The target was a bacterial barstar (barnase inhibitor) domain-containing protein.

Target sequence: MATVQLAGDRITDWDSFHTESAQAFGFPDFYGRNMDAWVDCLSYLRDDEGMCRFKLKPKEVLTIEISHSADLHKRLPDLVEDVEFCCTAINDRCEDYGEPPVIELVWK

Starting minibinder sequence: MSLEEKKAIVEAKFAEVDAMGNSGVEEAIRIYEEILEILYDMLEEAEAEGDEEMLKWVKLMIKSGDAQLYVEKLRLNR

Predicted structure:
Amino acid sequence: MATVQLAGDRITDWDSFHTESAQAFGFPDFYGRNMDAWVDCLSYLRDDEGMCRFKLKPKEVLTIEISHSADLHKRLPDLVEDVEFCCTAINDRCEDYGEPPVIELVWK
Amino acid sequence: MSLEEKKAIVEAKFAEVDAMGNSGVEEAIRIYEEILEILYDMLEEAEAEGDEEMLKWVKLMIKSGDAQLYVEKLRLNR
């Protein structure tokens, strides 16, 4: 089981979200800092040539825990909504390939 | 046009989409589709030439293009 934690109280805008994401997931230096790039970097977690520090076994799930989430939801609801949308997009692509969901998003 | 020239075009097109930010979902889709068309052409050429390094790069870029195109198409249908 693989788990990554983001501190929601360190996320104050989109820029800080991308900074916290890049550090937590180990995205490459050329990370585009937009949600297309975020999805790209997390879309191949079970593949040999992924774009983050996590390489999952077949059927393994990455749990993304975001703390202080009630406050984050109040401050940045559009960010929360888009993160949920993008996690769904990543999992939907797994279904298209006949694979189980790869991301579990947990708001703490 | 050589594989290296096509690679430069692909890189420029990815940079163009990155520069757009969150604007222009339909334009982003069009550019990603153009990128993938070039990449599939490069895939066949690299295989035919036995260019293992280019083949590896092209396969990686196809994966990146597929992921980014998918989410933009999902946004369009939202």

All structures and outcomes described here were computed, and none was confirmed by experiment.

The first step was D18->N/L74->A. In the binder's first helix, D18 only grazed target N34, while L74, in the third helix, lay against target F85 and A89. Predicted binding after these substitutions was stronger, and both were carried forward. N18 formed a hydrogen bond to target N34, and A74 retained contact with F85. Elsewhere, binder R78 gained a salt bridge to target E81, while binder K56 lost one to target E49. Removing a negative charge beside an acidic target may have helped, as may a closer fit of the third helix.

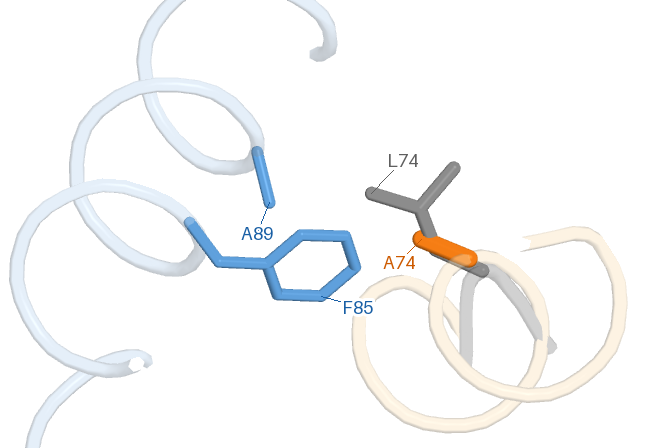
L74->A beside target F85 and A89, with the old side chain gray, the new one orange and target residues blue. Dashes in these pictures mark polar contacts in a single prediction; only those that persist from model to model count as bonds in the text.

The next step concerned A67->Y/E72->D, both in the third helix. A67 rested on target D40 and Y44, and E72 touched target D36 despite their like charges. The pair badly hurt predicted binding, and no reliable complex emerged. Tyrosine may have been too large for the space around alanine, although the shorter acid could also have contributed.

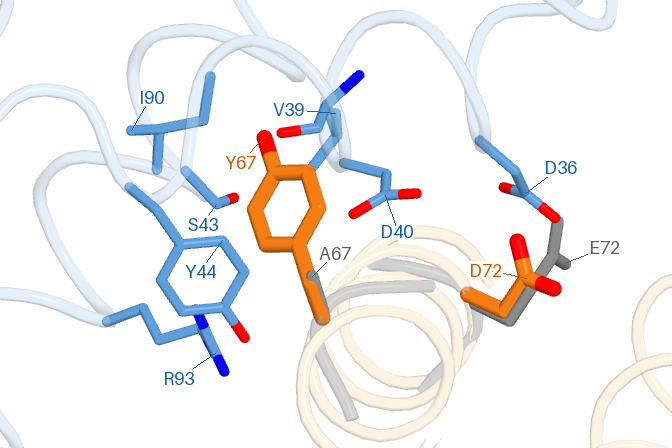
A67->Y/E72->D laid onto the earlier design's pose, near target D36, D40, Y44 and R93.

A67->T/R75->K replaced the same alanine and an arginine that paired with target D82 and lay across F85. When these entered the best design so far, predicted binding was weakened. T67 made hydrogen bonds to target Y44 and R93, but binder D66 lost its links to target R93 and Y97, and K75 lacked the salt bridge to D82. The new bonds apparently failed to repay those lost.

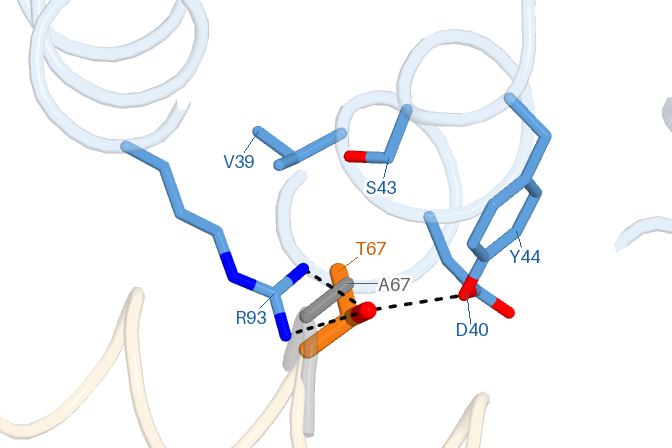
A67->T among target V39, D40, S43, Y44 and R93.

G21->A/V71->L altered a loop glycine with no lasting target contact and a third-helix valine that touched target D36 and V39. With this pair, the binder was predicted to hold the target more firmly, and the variant became the best design so far. L71 kept valine's contacts and also reached target F85 and C86, while A21 stayed off the interface. Fuller hydrophobic packing was a likely reason, though alanine might also have stiffened the loop.

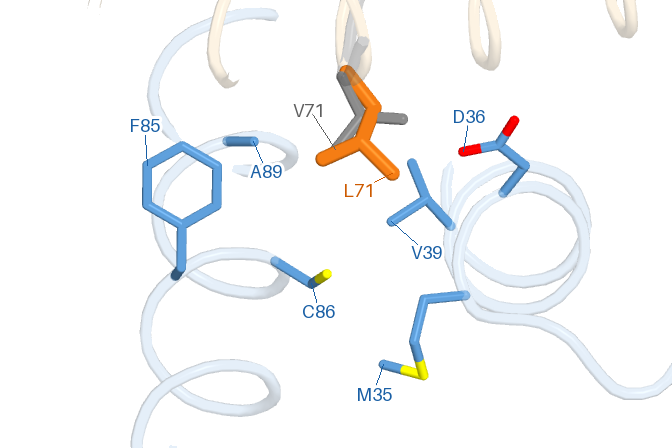
V71->L with target D36, V39, F85, C86 and their neighbors.

S23->T/K73->H changed a loop residue and a third-helix residue, neither in steady contact with the target. Computed binding afterward was about the same, and the pair was not kept. Neither new side chain engaged the target. Binder R75 switched its salt bridge from target D82 to D36, apparently at little net cost.

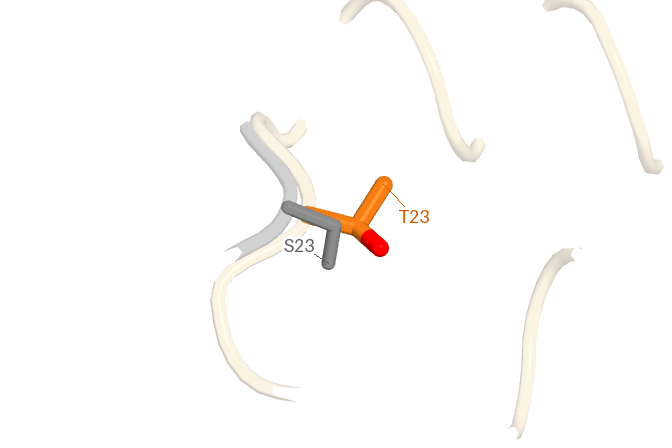
S23->T, with no target residue near enough to be drawn.

Q68->M/L71->V came next. Q68, in the third helix, lay against target D36 and D40, while L71 touched target D36, V39, F85 and C86. The pair made little difference to predicted binding and was not retained. Valine gave up F85 and C86, while methionine added contact with target A37. A gain at one position may have offset a loss at the other.

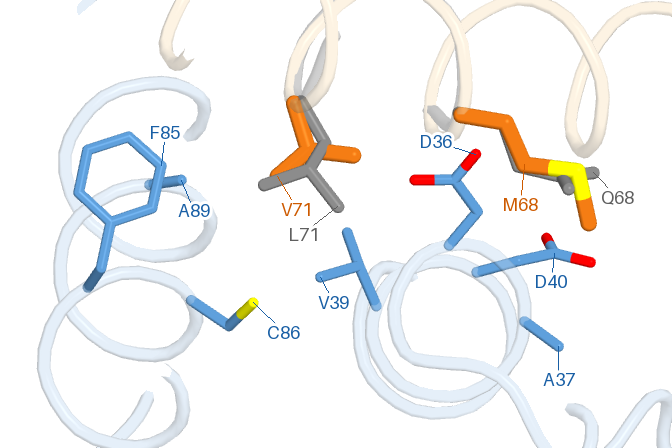
Q68->M/L71->V near target D36, A37, V39, D40, F85 and C86.

F14->M/Q68->Y replaced a first-helix phenylalanine that had no stable target contact and the glutamine lying over target D36 and D40. When the pair was introduced, predicted binding was greatly weakened. The binder could not be placed with confidence, so no contacts explained the loss. Either disturbed packing within the binder or an awkward ring at the interface was possible.

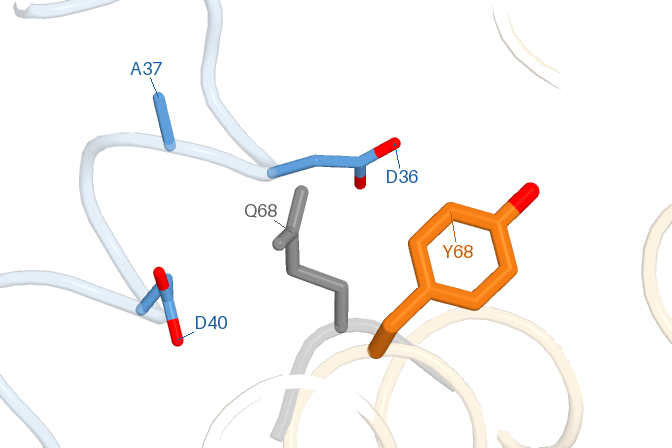
Q68->Y beside target D36, A37 and D40.

S23->T/Q68->Y joined the same glutamine substitution to one in the loop away from the interface. With these, the modelled binder held the target far less firmly. Y68 touched target D36 and formed a hydrogen bond to D40, but binder Y32 and E72 no longer leaned on D36, and binder L60 left target E49. The ring seemed to make its bond at the expense of other packing.

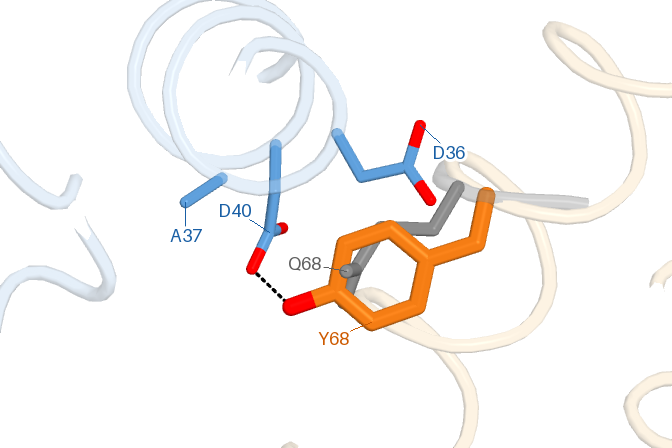
Q68->Y with target D36, A37 and D40.

E16->R/Q68->Y again replaced the glutamine, along with a first-helix glutamate that lacked a steady target partner. Predicted binding after this step was much weaker. Y68 again bonded to target D40, while binder Y32, L60 and A67 lost packing against target D36, E49 and Y44, respectively. The recurring losses pointed toward the tyrosine.

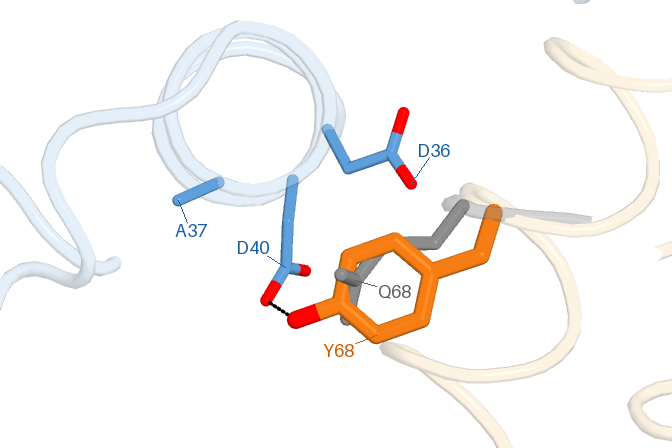
Target D36, A37 and D40 around Q68->Y.

Another step combined A48->E/Q68->Y. A48, in the second helix, made no persistent target contact, whereas Q68 covered the two target aspartates. The combination severely hurt predicted binding. E48 remained off the interface, Y68 bonded to target D40, and the same packing disappeared as in the preceding step. A rigid aromatic ring probably fitted this site less readily than a flexible chain.

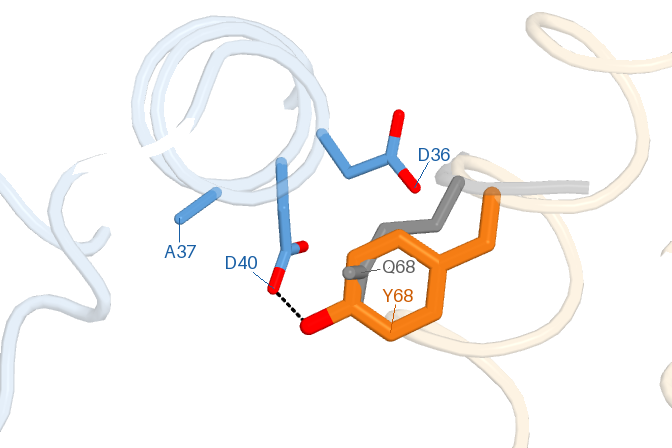
Q68->Y next to target D36, A37 and D40.

E16->R/S23->T brought together two of the substitutions outside the interface, leaving Q68 in place. When they were introduced into the best design so far, predicted binding was essentially unchanged, and they were not kept. Neither new residue made steady target contact. Their harmlessness here strongly implicated Q68->Y in the losses seen when each had accompanied it.

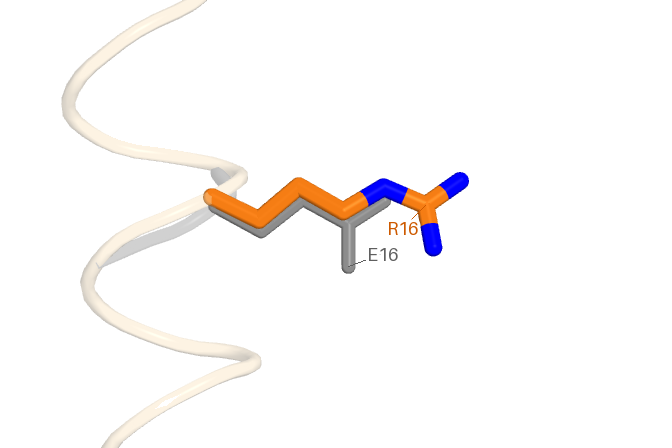
E16->R, with no target residue close enough to show.

N18->D/E72->S replaced the asparagine bonded to target N34 and the glutamate beside target D36. With this pair, the binder was predicted to hold the target much less firmly. Neither new residue kept a steady contact, and binder Y32 lost both its hydrogen bond and its packing with target D36. Any relief of charge repulsion was presumably outweighed by these losses, though the blame could not be divided.

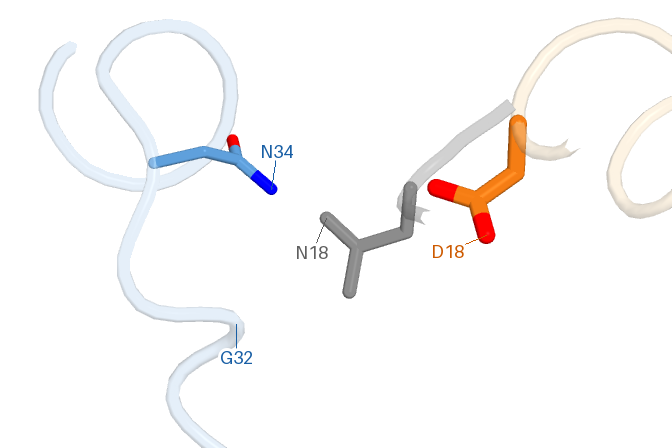
N18->D near target G32 and N34.

N18->D/D66->N changed the same asparagine and a third-helix aspartate that formed a salt bridge with target R93 and a hydrogen bond with Y97. Computed binding after these substitutions was far weaker, and the complex had no dependable arrangement. The pair added a negative charge near an acidic surface and removed one that had a positive partner, and either could have been costly.

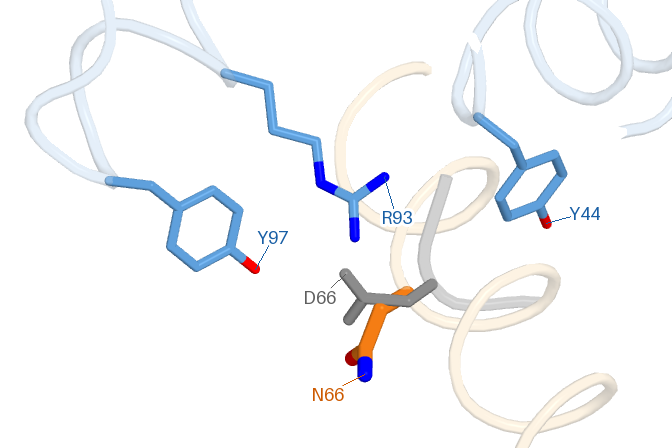
D66->N beside target Y44, R93 and Y97.

The following step was A67->L/E72->R, at the alanine touching target Y44 and the glutamate against target D36. It greatly hurt predicted binding and left the binder's position uncertain. Arginine might have been expected to complement the aspartate, but crowding by leucine could have masked any such benefit.

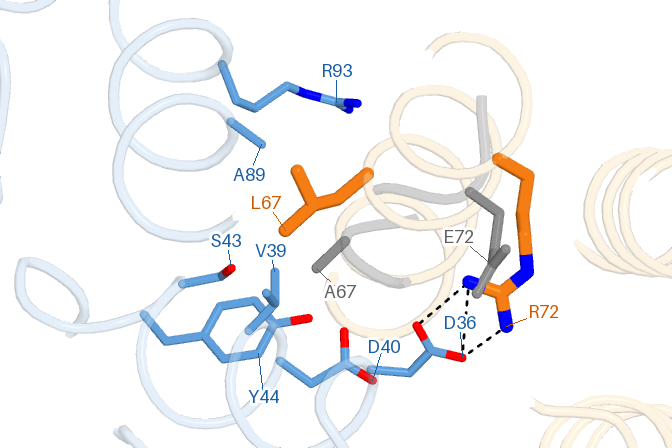
A67->L/E72->R near target D36, D40, Y44 and R93.

Q68->Y/Y70->W replaced the glutamine over target D36 and D40 and a nearby tyrosine. Binder Y70 lay along target D92, R93 and D96, with hydrogen bonds to D96 and the R93 backbone. When the pair was introduced, predicted binding was weakened. Y68 bonded to target D40, and W70 covered tyrosine's old patch but bonded to the backbone of target A89 instead. Binder D66 lost its salt bridge. The decline was milder than in other Y68 variants, so tryptophan may have partly compensated.

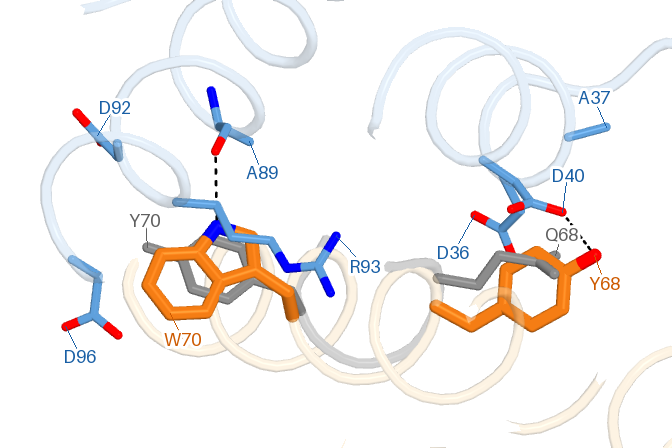
Q68->Y/Y70->W with target D36, D40, A89, D92, R93 and D96.

A67->R/Y70->A enlarged the residue against target Y44 and removed the ring lying along target D92, R93 and D96. With these substitutions, the modelled binder held the target far less firmly. No trustworthy structure resulted, leaving crowding at position 67 and loss of the aromatic surface as unconfirmed explanations.

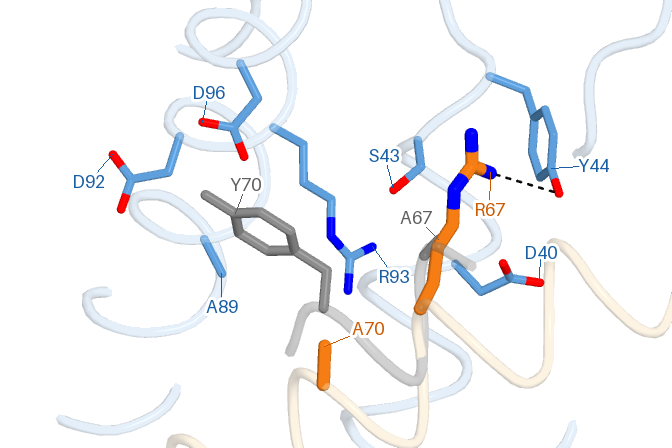
A67->R/Y70->A near target D40, Y44, D92, R93 and D96.

E72->M/R78->Q replaced the glutamate beside target D36 and the binder's terminal arginine, which paired with target E81 and rested on F85. Predicted binding afterward was much weaker, and the new contacts could not be assigned reliably. Glutamine could not have preserved the salt bridge, but replacing E72 may also have mattered.

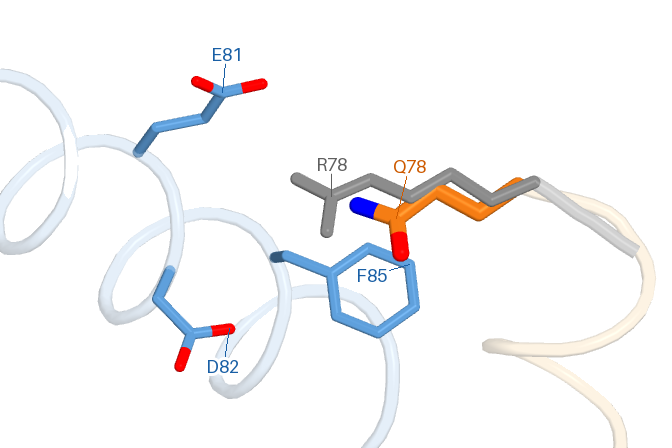
R78->Q beside target E81, D82 and F85.

The best design overall carried D18->N/G21->A/V71->L/L74->A. Its complex was modelled with confidence, and its predicted binding was far stronger than that of the starting design.

Final sequence: MSLEEKKAIVEAKFAEVNAMANSGVEEAIRIYEEILEILYDMLEEAEAEGDEEMLKWVKLMIKSGDAQLYLEKARLNR

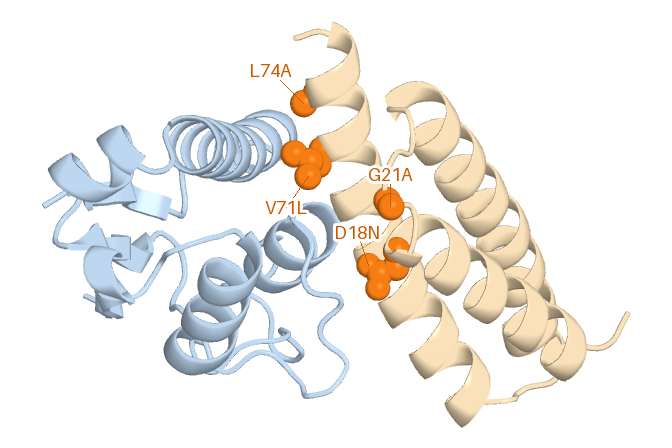
The whole final complex, with the target pale blue, the binder pale orange and side chains that differ from the start as orange spheres.

The predictions favored a binder whose third helix supplied closely fitted nonpolar side chains: leucine at 71 reaching target V39, F85 and C86, alanine at 74 over F85, and alanine at 67 against Y44. An aromatic residue at 70 covered target D92, R93 and D96, while position 68 accepted flexible glutamine and, apparently, methionine.

Around this center, the favored design matched the target's polar groups. Binder K63, R75 and R78 paired with target D47, D82 and E81, respectively, and binder D66 with target R93. Neutral N18, Y32 and S64 on the binder supplied hydrogen bonds to target N34, D36 and D40.

The predictions argued most clearly against tyrosine at 68, despite its added hydrogen bond. Every variant that enlarged binder A67, restored aspartate at 18 or replaced the seemingly mismatched E72 also fared worse, as did those that changed D66, R75 or R78. Because these substitutions always came with a partner, each remained a caution rather than an isolated cause.